Designing a minibinder against an archaeal twin-arginine translocation signal domain-containing protein

The target is a twin-arginine translocation signal domain-containing protein from a Candidatus Aenigmatarchaeota archaeon.

Target sequence: MKEYVNNPGREFSRRGFLKTAGTAAAAMLYAAPPAQAQEPNWILGVWEGAHAPRGASLGYEDSARFEFFRNGDITSWKATRKMSSSGSGTDYLEISGRILKISKSSVELTGKYELGSTILAAVGKEVRYSLKQEMQDDDSLALSGTAIGANNVSFSVKLHKKPPLRKE

Starting binder sequence: GKRTVNIERKGDEIIEVEIDLEDNEEDPDEYIVRATLRSGGKTRRVEFNLPKEKIKFKNEDQLYDRIAFLIVESTDVDEEEQ

In silico complex, binder last:
Amino acid sequence: MKEYVNNPGREFSRRGFLKTAGTAAAAMLYAAPPAQAQEPNWILGVWEGAHAPRGASLGYEDSARFEFFRNGDITSWKATRKMSSSGSGTDYLEISGRILKISKSSVELTGKYELGSTILAAVGKEVRYSLKQEMQDDDSLALSGTAIGANNVSFSVKLHKKPPLRKE
Amino acid sequence: GKRTVNIERKGDEIIEVEIDLEDNEEDPDEYIVRATLRSGGKTRRVEFNLPKEKIKFKNEDQLYDRIAFLIVESTDVDEEEQ
């Protein structure tokens, strides 16, 4: 069983809202269902930030935009990498994948390079991410850690979760 | 011009990338890129034209860094038999 949203049952926040264990236990045996009794997966949504090779000279940073979304019973993701600075979409690489493992504070991703860039001949190669989740001082979420991409190139990754698009 | 850039891989392995970059006088929209990759006693050479519109940089140091990264991510130095 995977540790992500493949709900409901993961960490069973039962402990969190089950002050009355006896009654809750009976309800769970019986009803099962109700849908979205499960907590939302904290990773769902859009994340953006730096995605740079480790050890690169400085003064530049490449960026990435990740989107995590439900795909049936599992959470999938896709990402776009761009060269830094404004303007260019000149080296445009798409990656997509799934979550291997997720907890309250960490996530491991597996993915593959998609056809999309004529400069990077890495289509079909695997990429893996090992990231830790941290709540920032302003209650926003960040993910930071490393990735190993095509030809074992190593990356530093630091993403911040974007607010939902809904604005009133 | 000619420069060497080091790229870090899994396990703290370093690939040394020696890049010889020239403007392509026959097509001013391209660089001619010649590079030699070295890691763990293995060597691989590549040569290709790089459209200038495909790469953005603030200065020459960044230009070479970006070219080195593109080369390493797209070239398997461990598979020399071509």

All structures and binding effects here are model predictions, not experimental findings.

The first round makes the change S74Y. The binder's Ser74, on its first helix, rests against the target's Leu120 and Ala121. This binder is predicted to bind far more weakly than the starting design, which remains the reference, meaning the best design so far. The model cannot place the variant with confidence, so its contacts cannot be read. Tyrosine may simply be too large here.

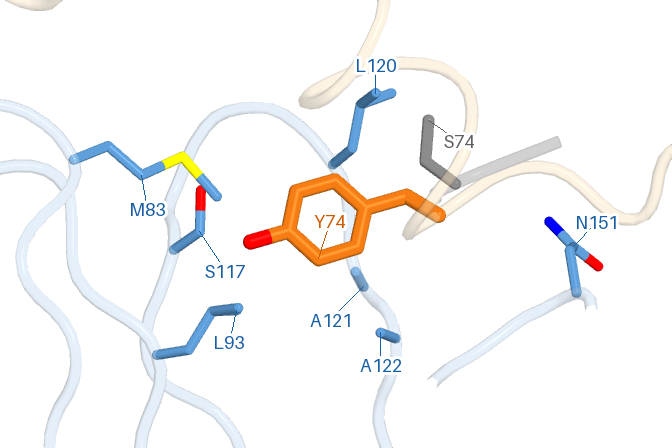
S74Y, with the old side chain in gray, the new one in orange and target residues, including Leu120 and Ala121, in blue. Each close-up shows one of several predicted models, with close polar atoms joined by dashes; a bond that most other predictions lack is treated as absent in the text.

The next round pairs K10R with Q62K. On the binder's first strand, Lys10 touches the target's Ile148 and Asn152, while Gln62, on the helix, hydrogen-bonds to the backbone of target Gly59 and lies against Tyr60. The modelled complex is likely tighter, and this design becomes the reference. Arg10 keeps a backbone hydrogen bond to Asn152, Lys62 only grazes target Leu58, and the binder's loop gains bonds from Lys56 to target Ser86. This round cannot assign the credit to either change.

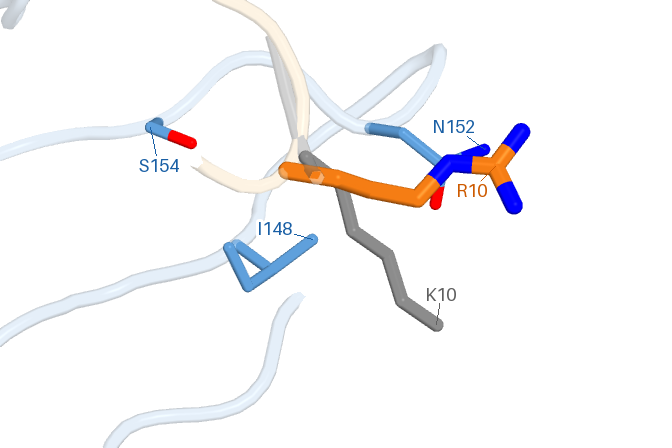
K10R beside target Ile148, Asn152 and Ser154.

D65A shortens a helix residue that lies against the target's Leu58 and Tyr60 and hydrogen-bonds to the Leu58 backbone. In its presence, predicted binding appears diminished, so Asp65 stays. Alanine only brushes target Ser57 and Tyr60. A methyl group cannot accept a hydrogen bond, which probably loosens the hold on this target loop.

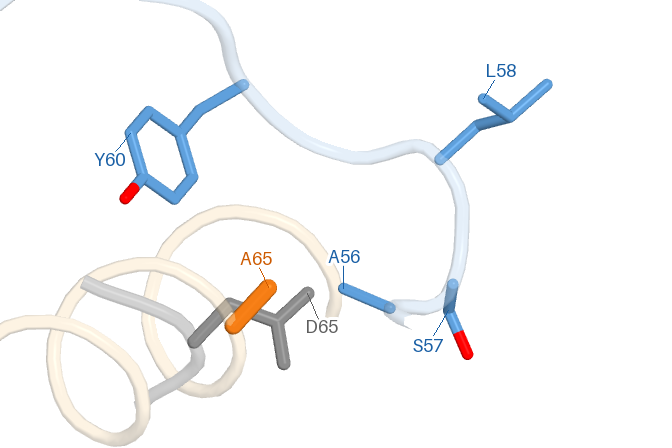
D65A with target Ser57, Leu58 and Tyr60.

S74F replaces the serine that, in the current reference, hydrogen-bonds to the backbone of target Ala121. With this change, the modelled association deteriorates sharply. The ring reaches target Met83, Leu93, Tyr113, Leu120 and Ala122, but the serine's bond is gone and the binder's Glu8 loses contacts with target Arg54 and Ser154. Both aromatics have fared badly, suggesting that bulk here disturbs the wider fit, however much surface it touches.

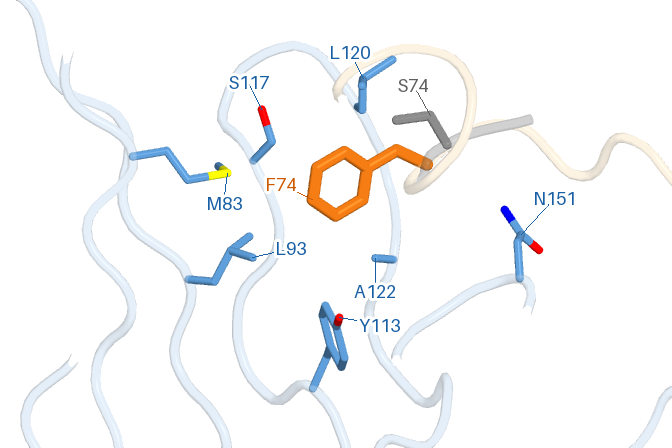
S74F among target Met83, Leu93, Tyr113, Leu120 and Ala122.

E73Q removes the charge from a helix glutamate that forms a salt bridge with the target's Arg81 and a hydrogen bond with Tyr113. If it is made, binding is expected to be much poorer. Gln73 lies against target Leu120, Val153 and Phe155, but makes neither polar interaction. Since the two side chains are nearly the same size, the negative charge is probably what matters.

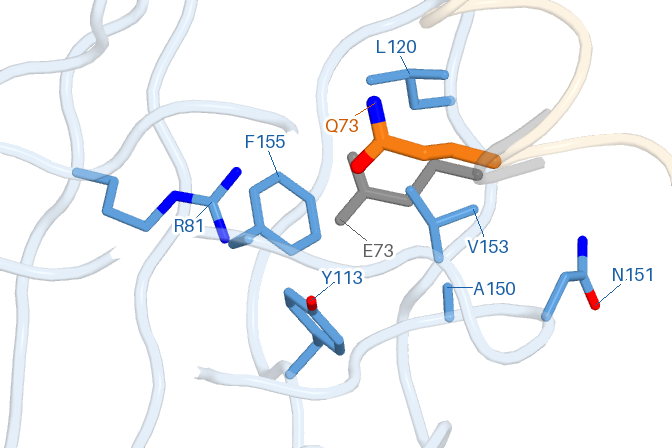
E73Q with target Arg81, Tyr113, Leu120, Val153 and Phe155.

I55S and R66E come together. The binder's loop residue Ile55 just grazes target Ser85, while Arg66, on the helix, lies against target Tyr60 and Met83 and forms a salt bridge with Asp62. On this prediction, the pair would probably weaken binding, and neither is kept. Ser55 makes no lasting contact, and Glu66 trades the salt bridge for hydrogen bonds to target Ser84 and Ser85. Reversing the charge near Asp62 is a plausible cost, but the serine could also contribute.

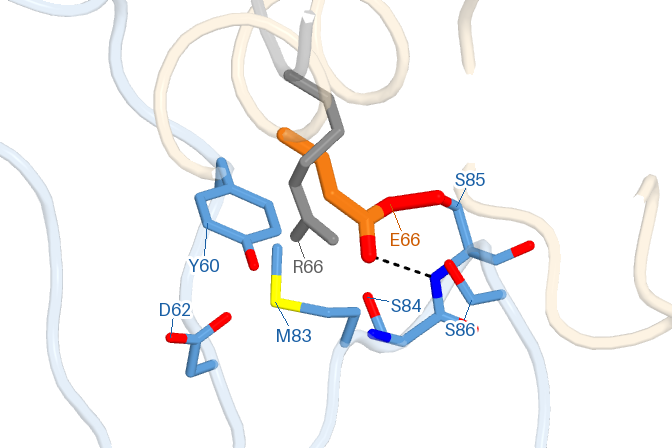
R66E with target Tyr60, Asp62, Met83, Ser84 and Ser85.

The next round combines E8I with E73Q. The binder's Glu8, on the first strand, forms a salt bridge with target Arg54, as Glu73 does with Arg81. This binder is predicted to bind far more weakly than the reference. Ile8 keeps the backbone bonds to target Arg54 and Ser154, while Gln73 retains only its backbone bond to Asn151. Both salt bridges go, but E73Q alone was already very costly, so little can be inferred about isoleucine.

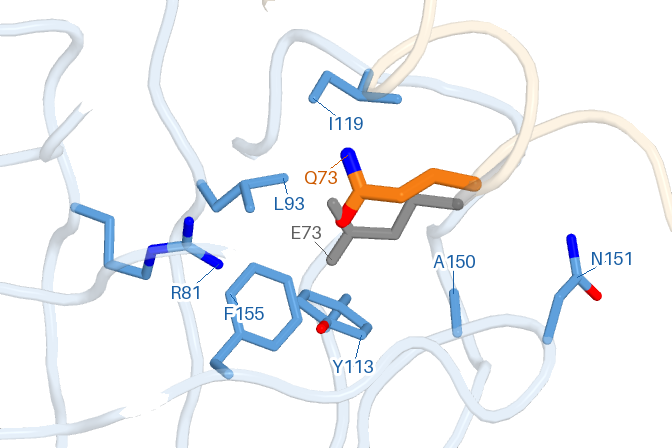
E73Q, made alongside E8I, with target Arg81, Tyr113 and Asn151.

E53Q and K54Y alter neighbors in the binder's loop. Glu53 skims target Ser85, Ser88 and Gly89, while Lys54 hydrogen-bonds to the backbone of target Thr90 and touches Asp91 and Ile119. The modelled complex is likely looser, and the reference stands. Gln53 remains peripheral, and Tyr54 lies against target Thr118 and Ile119. Losing a hydrogen bond and a positive charge near Asp91 may explain this, though the two changes cannot be separated.

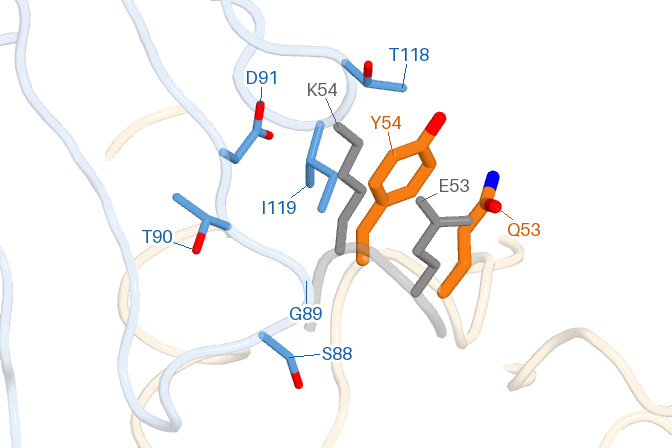
K54Y and E53Q near target Gly89, Thr90, Asp91, Thr118 and Ile119.

R10T replaces the strand arginine that touches target Asn152 and pairs with its backbone. In its presence, predicted binding appears greatly diminished, so it is dropped. Thr10 keeps the backbone bond and touches target Ile148, while the binder's Glu8 loses contacts with target Arg54 and Ser154. These shifts do not establish why the penalty is so large.

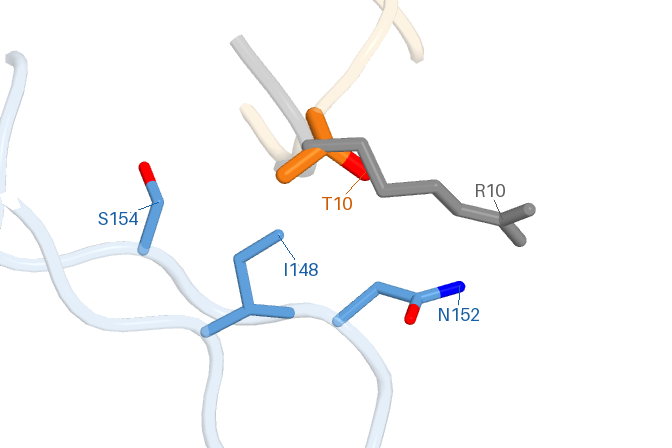
R10T beside target Ile148, Asn152 and Ser154.

F57M changes a binder loop residue that rests on target Ser85. With methionine, the predicted association seems to deteriorate, and Phe57 stays. Met57 still touches Ser85, but the backbone bonds from the binder's Lys56 and Lys58 to target Ser86 disappear. The rigid ring may support the loop better than a flexible chain does.

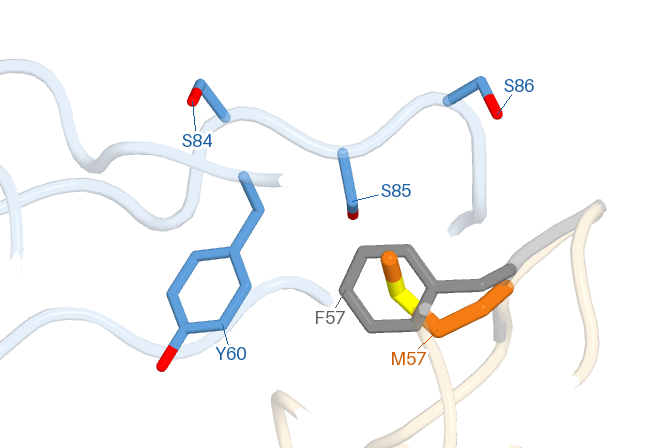
F57M near target Tyr60, Ser84, Ser85 and Ser86.

R10A trims the arginine beside target Asn152 to a methyl group. If it is made, binding is expected to be comparable, and the reference is unchanged. Ala10 keeps the backbone bond and touches target Ile148, and the binder's Glu8 loses the same contacts as with threonine. Those losses therefore cannot by themselves explain threonine's result, and a long, charged side chain seems dispensable here.

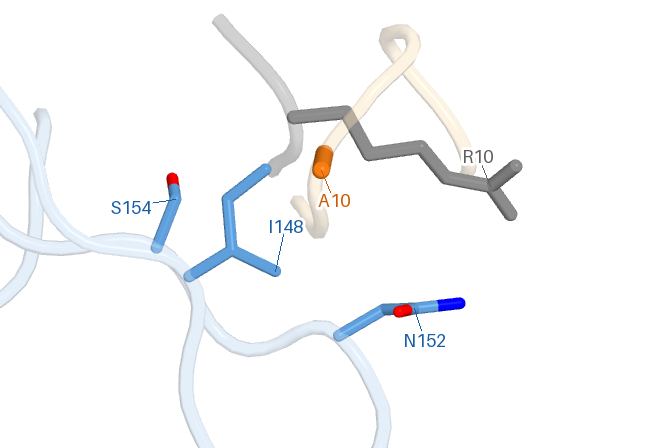
R10A beside target Ile148, Asn152 and Ser154.

R10F is next paired with G11Y. The binder's Arg10 bonds to the backbone of target Asn152, and Gly11, just past the strand, uses its backbone to bond to target Ser154. On this prediction, the pair would make binding far weaker, so it is discarded. Phe10 still touches Asn152, but both hydrogen bonds vanish and Tyr11 finds no stable partner. Either ring could disrupt strand pairing, and glycine may be needed for the turn.

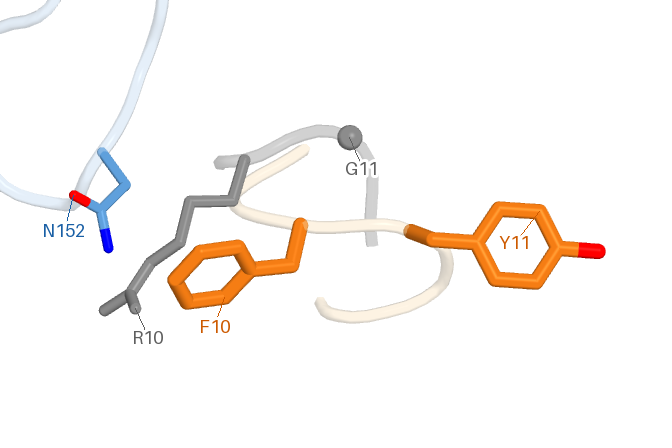
R10F and G11Y near target Asn152, with the old binder overlaid on the new pose.

F69V shrinks a helix residue that sits against the target's Pro53, Val153 and Phe155. This binder is predicted to bind more strongly and becomes the reference. Val69 keeps Pro53 and Phe155 and adds target Tyr60, while the binder's Ile7 reaches target Leu58 and its Phe48 reaches Leu120. A smaller hydrophobic group may let the helix settle more comfortably. The loop's bonds to target Ser86 are lost, so they are apparently not essential.

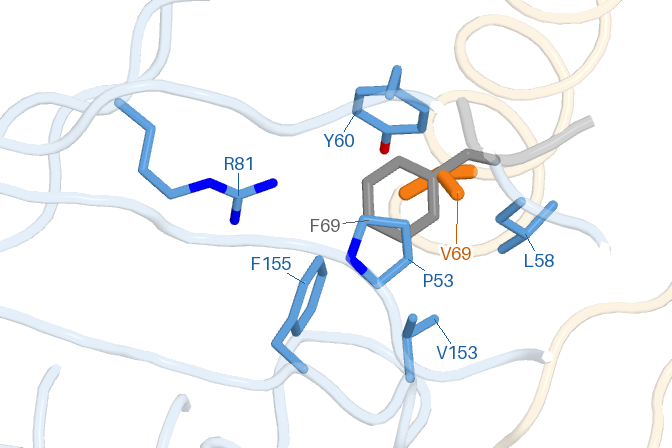
F69V among target Pro53, Tyr60, Val153 and Phe155.

K62Q restores the original helix residue where the binder's Lys62 now touches target Gly59 and Tyr60. The modelled complex is likely tighter, making this the new reference. Gln62 recovers its hydrogen bond to the Gly59 backbone, and the binder's Arg66 bonds to the backbone of target Glu61 and no longer crowds the like-charged Arg81. A neutral amide seems to suit this loop better. This also hints that K10R drove the earlier paired gain, although the surroundings have since changed.

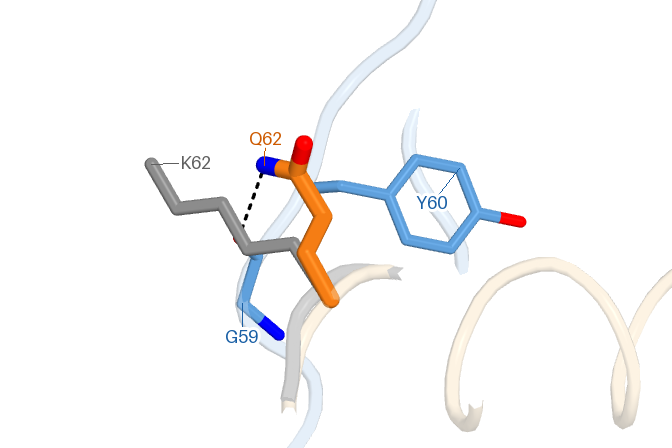
K62Q with target Gly59 and Tyr60.

E8S replaces the strand glutamate that forms a salt bridge with target Arg54 and a backbone bond with Ser154. In its presence, predicted binding appears essentially unaffected, and the reference keeps Glu8. Ser8 retains the Ser154 bond and hydrogen-bonds to the Arg54 backbone, which may offset the missing salt bridge.

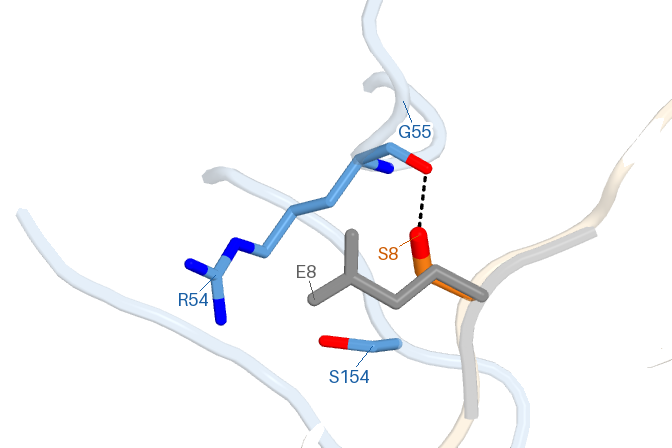
E8S with target Arg54, Gly55 and Ser154.

The best design overall carries K10R and F69V, with Gln62 restored, and is predicted to bind far better than the starting design.

Final binder sequence: GKRTVNIERRGDEIIEVEIDLEDNEEDPDEYIVRATLRSGGKTRRVEFNLPKEKIKFKNEDQLYDRIAVLIVESTDVDEEEQ

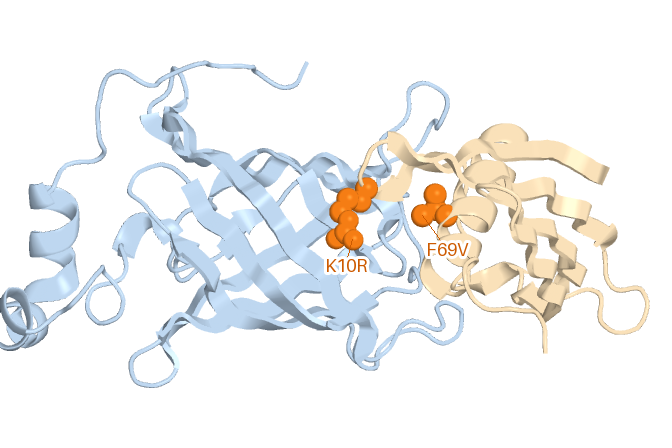
The final complex, with the target in pale blue, the binder in pale orange and side chains that differ from the start as orange spheres.

The predictions favor a binder whose first strand pairs with the target's backbone at Asn152 and Ser154, and whose helix combines compact packing with well-placed polar groups. On that helix, they favor a negative charge at 73 facing target Arg81 and Tyr113, a small serine at 74, and valine over phenylalanine at 69. Gln62 and Asp65 supply hydrogen bonds to the target's loop around Gly59, and Arg66 is probably worth keeping opposite target Asp62. In the binder's loop, Phe57 is preferred to methionine and, less certainly, Lys54 to tyrosine. On the strand, position 8 accepts glutamate or serine, and position 10 arginine or alanine. The predictions argue most strongly against aromatics at 74, a neutralized Glu73, threonine at 10, and paired aromatics at 10 and 11.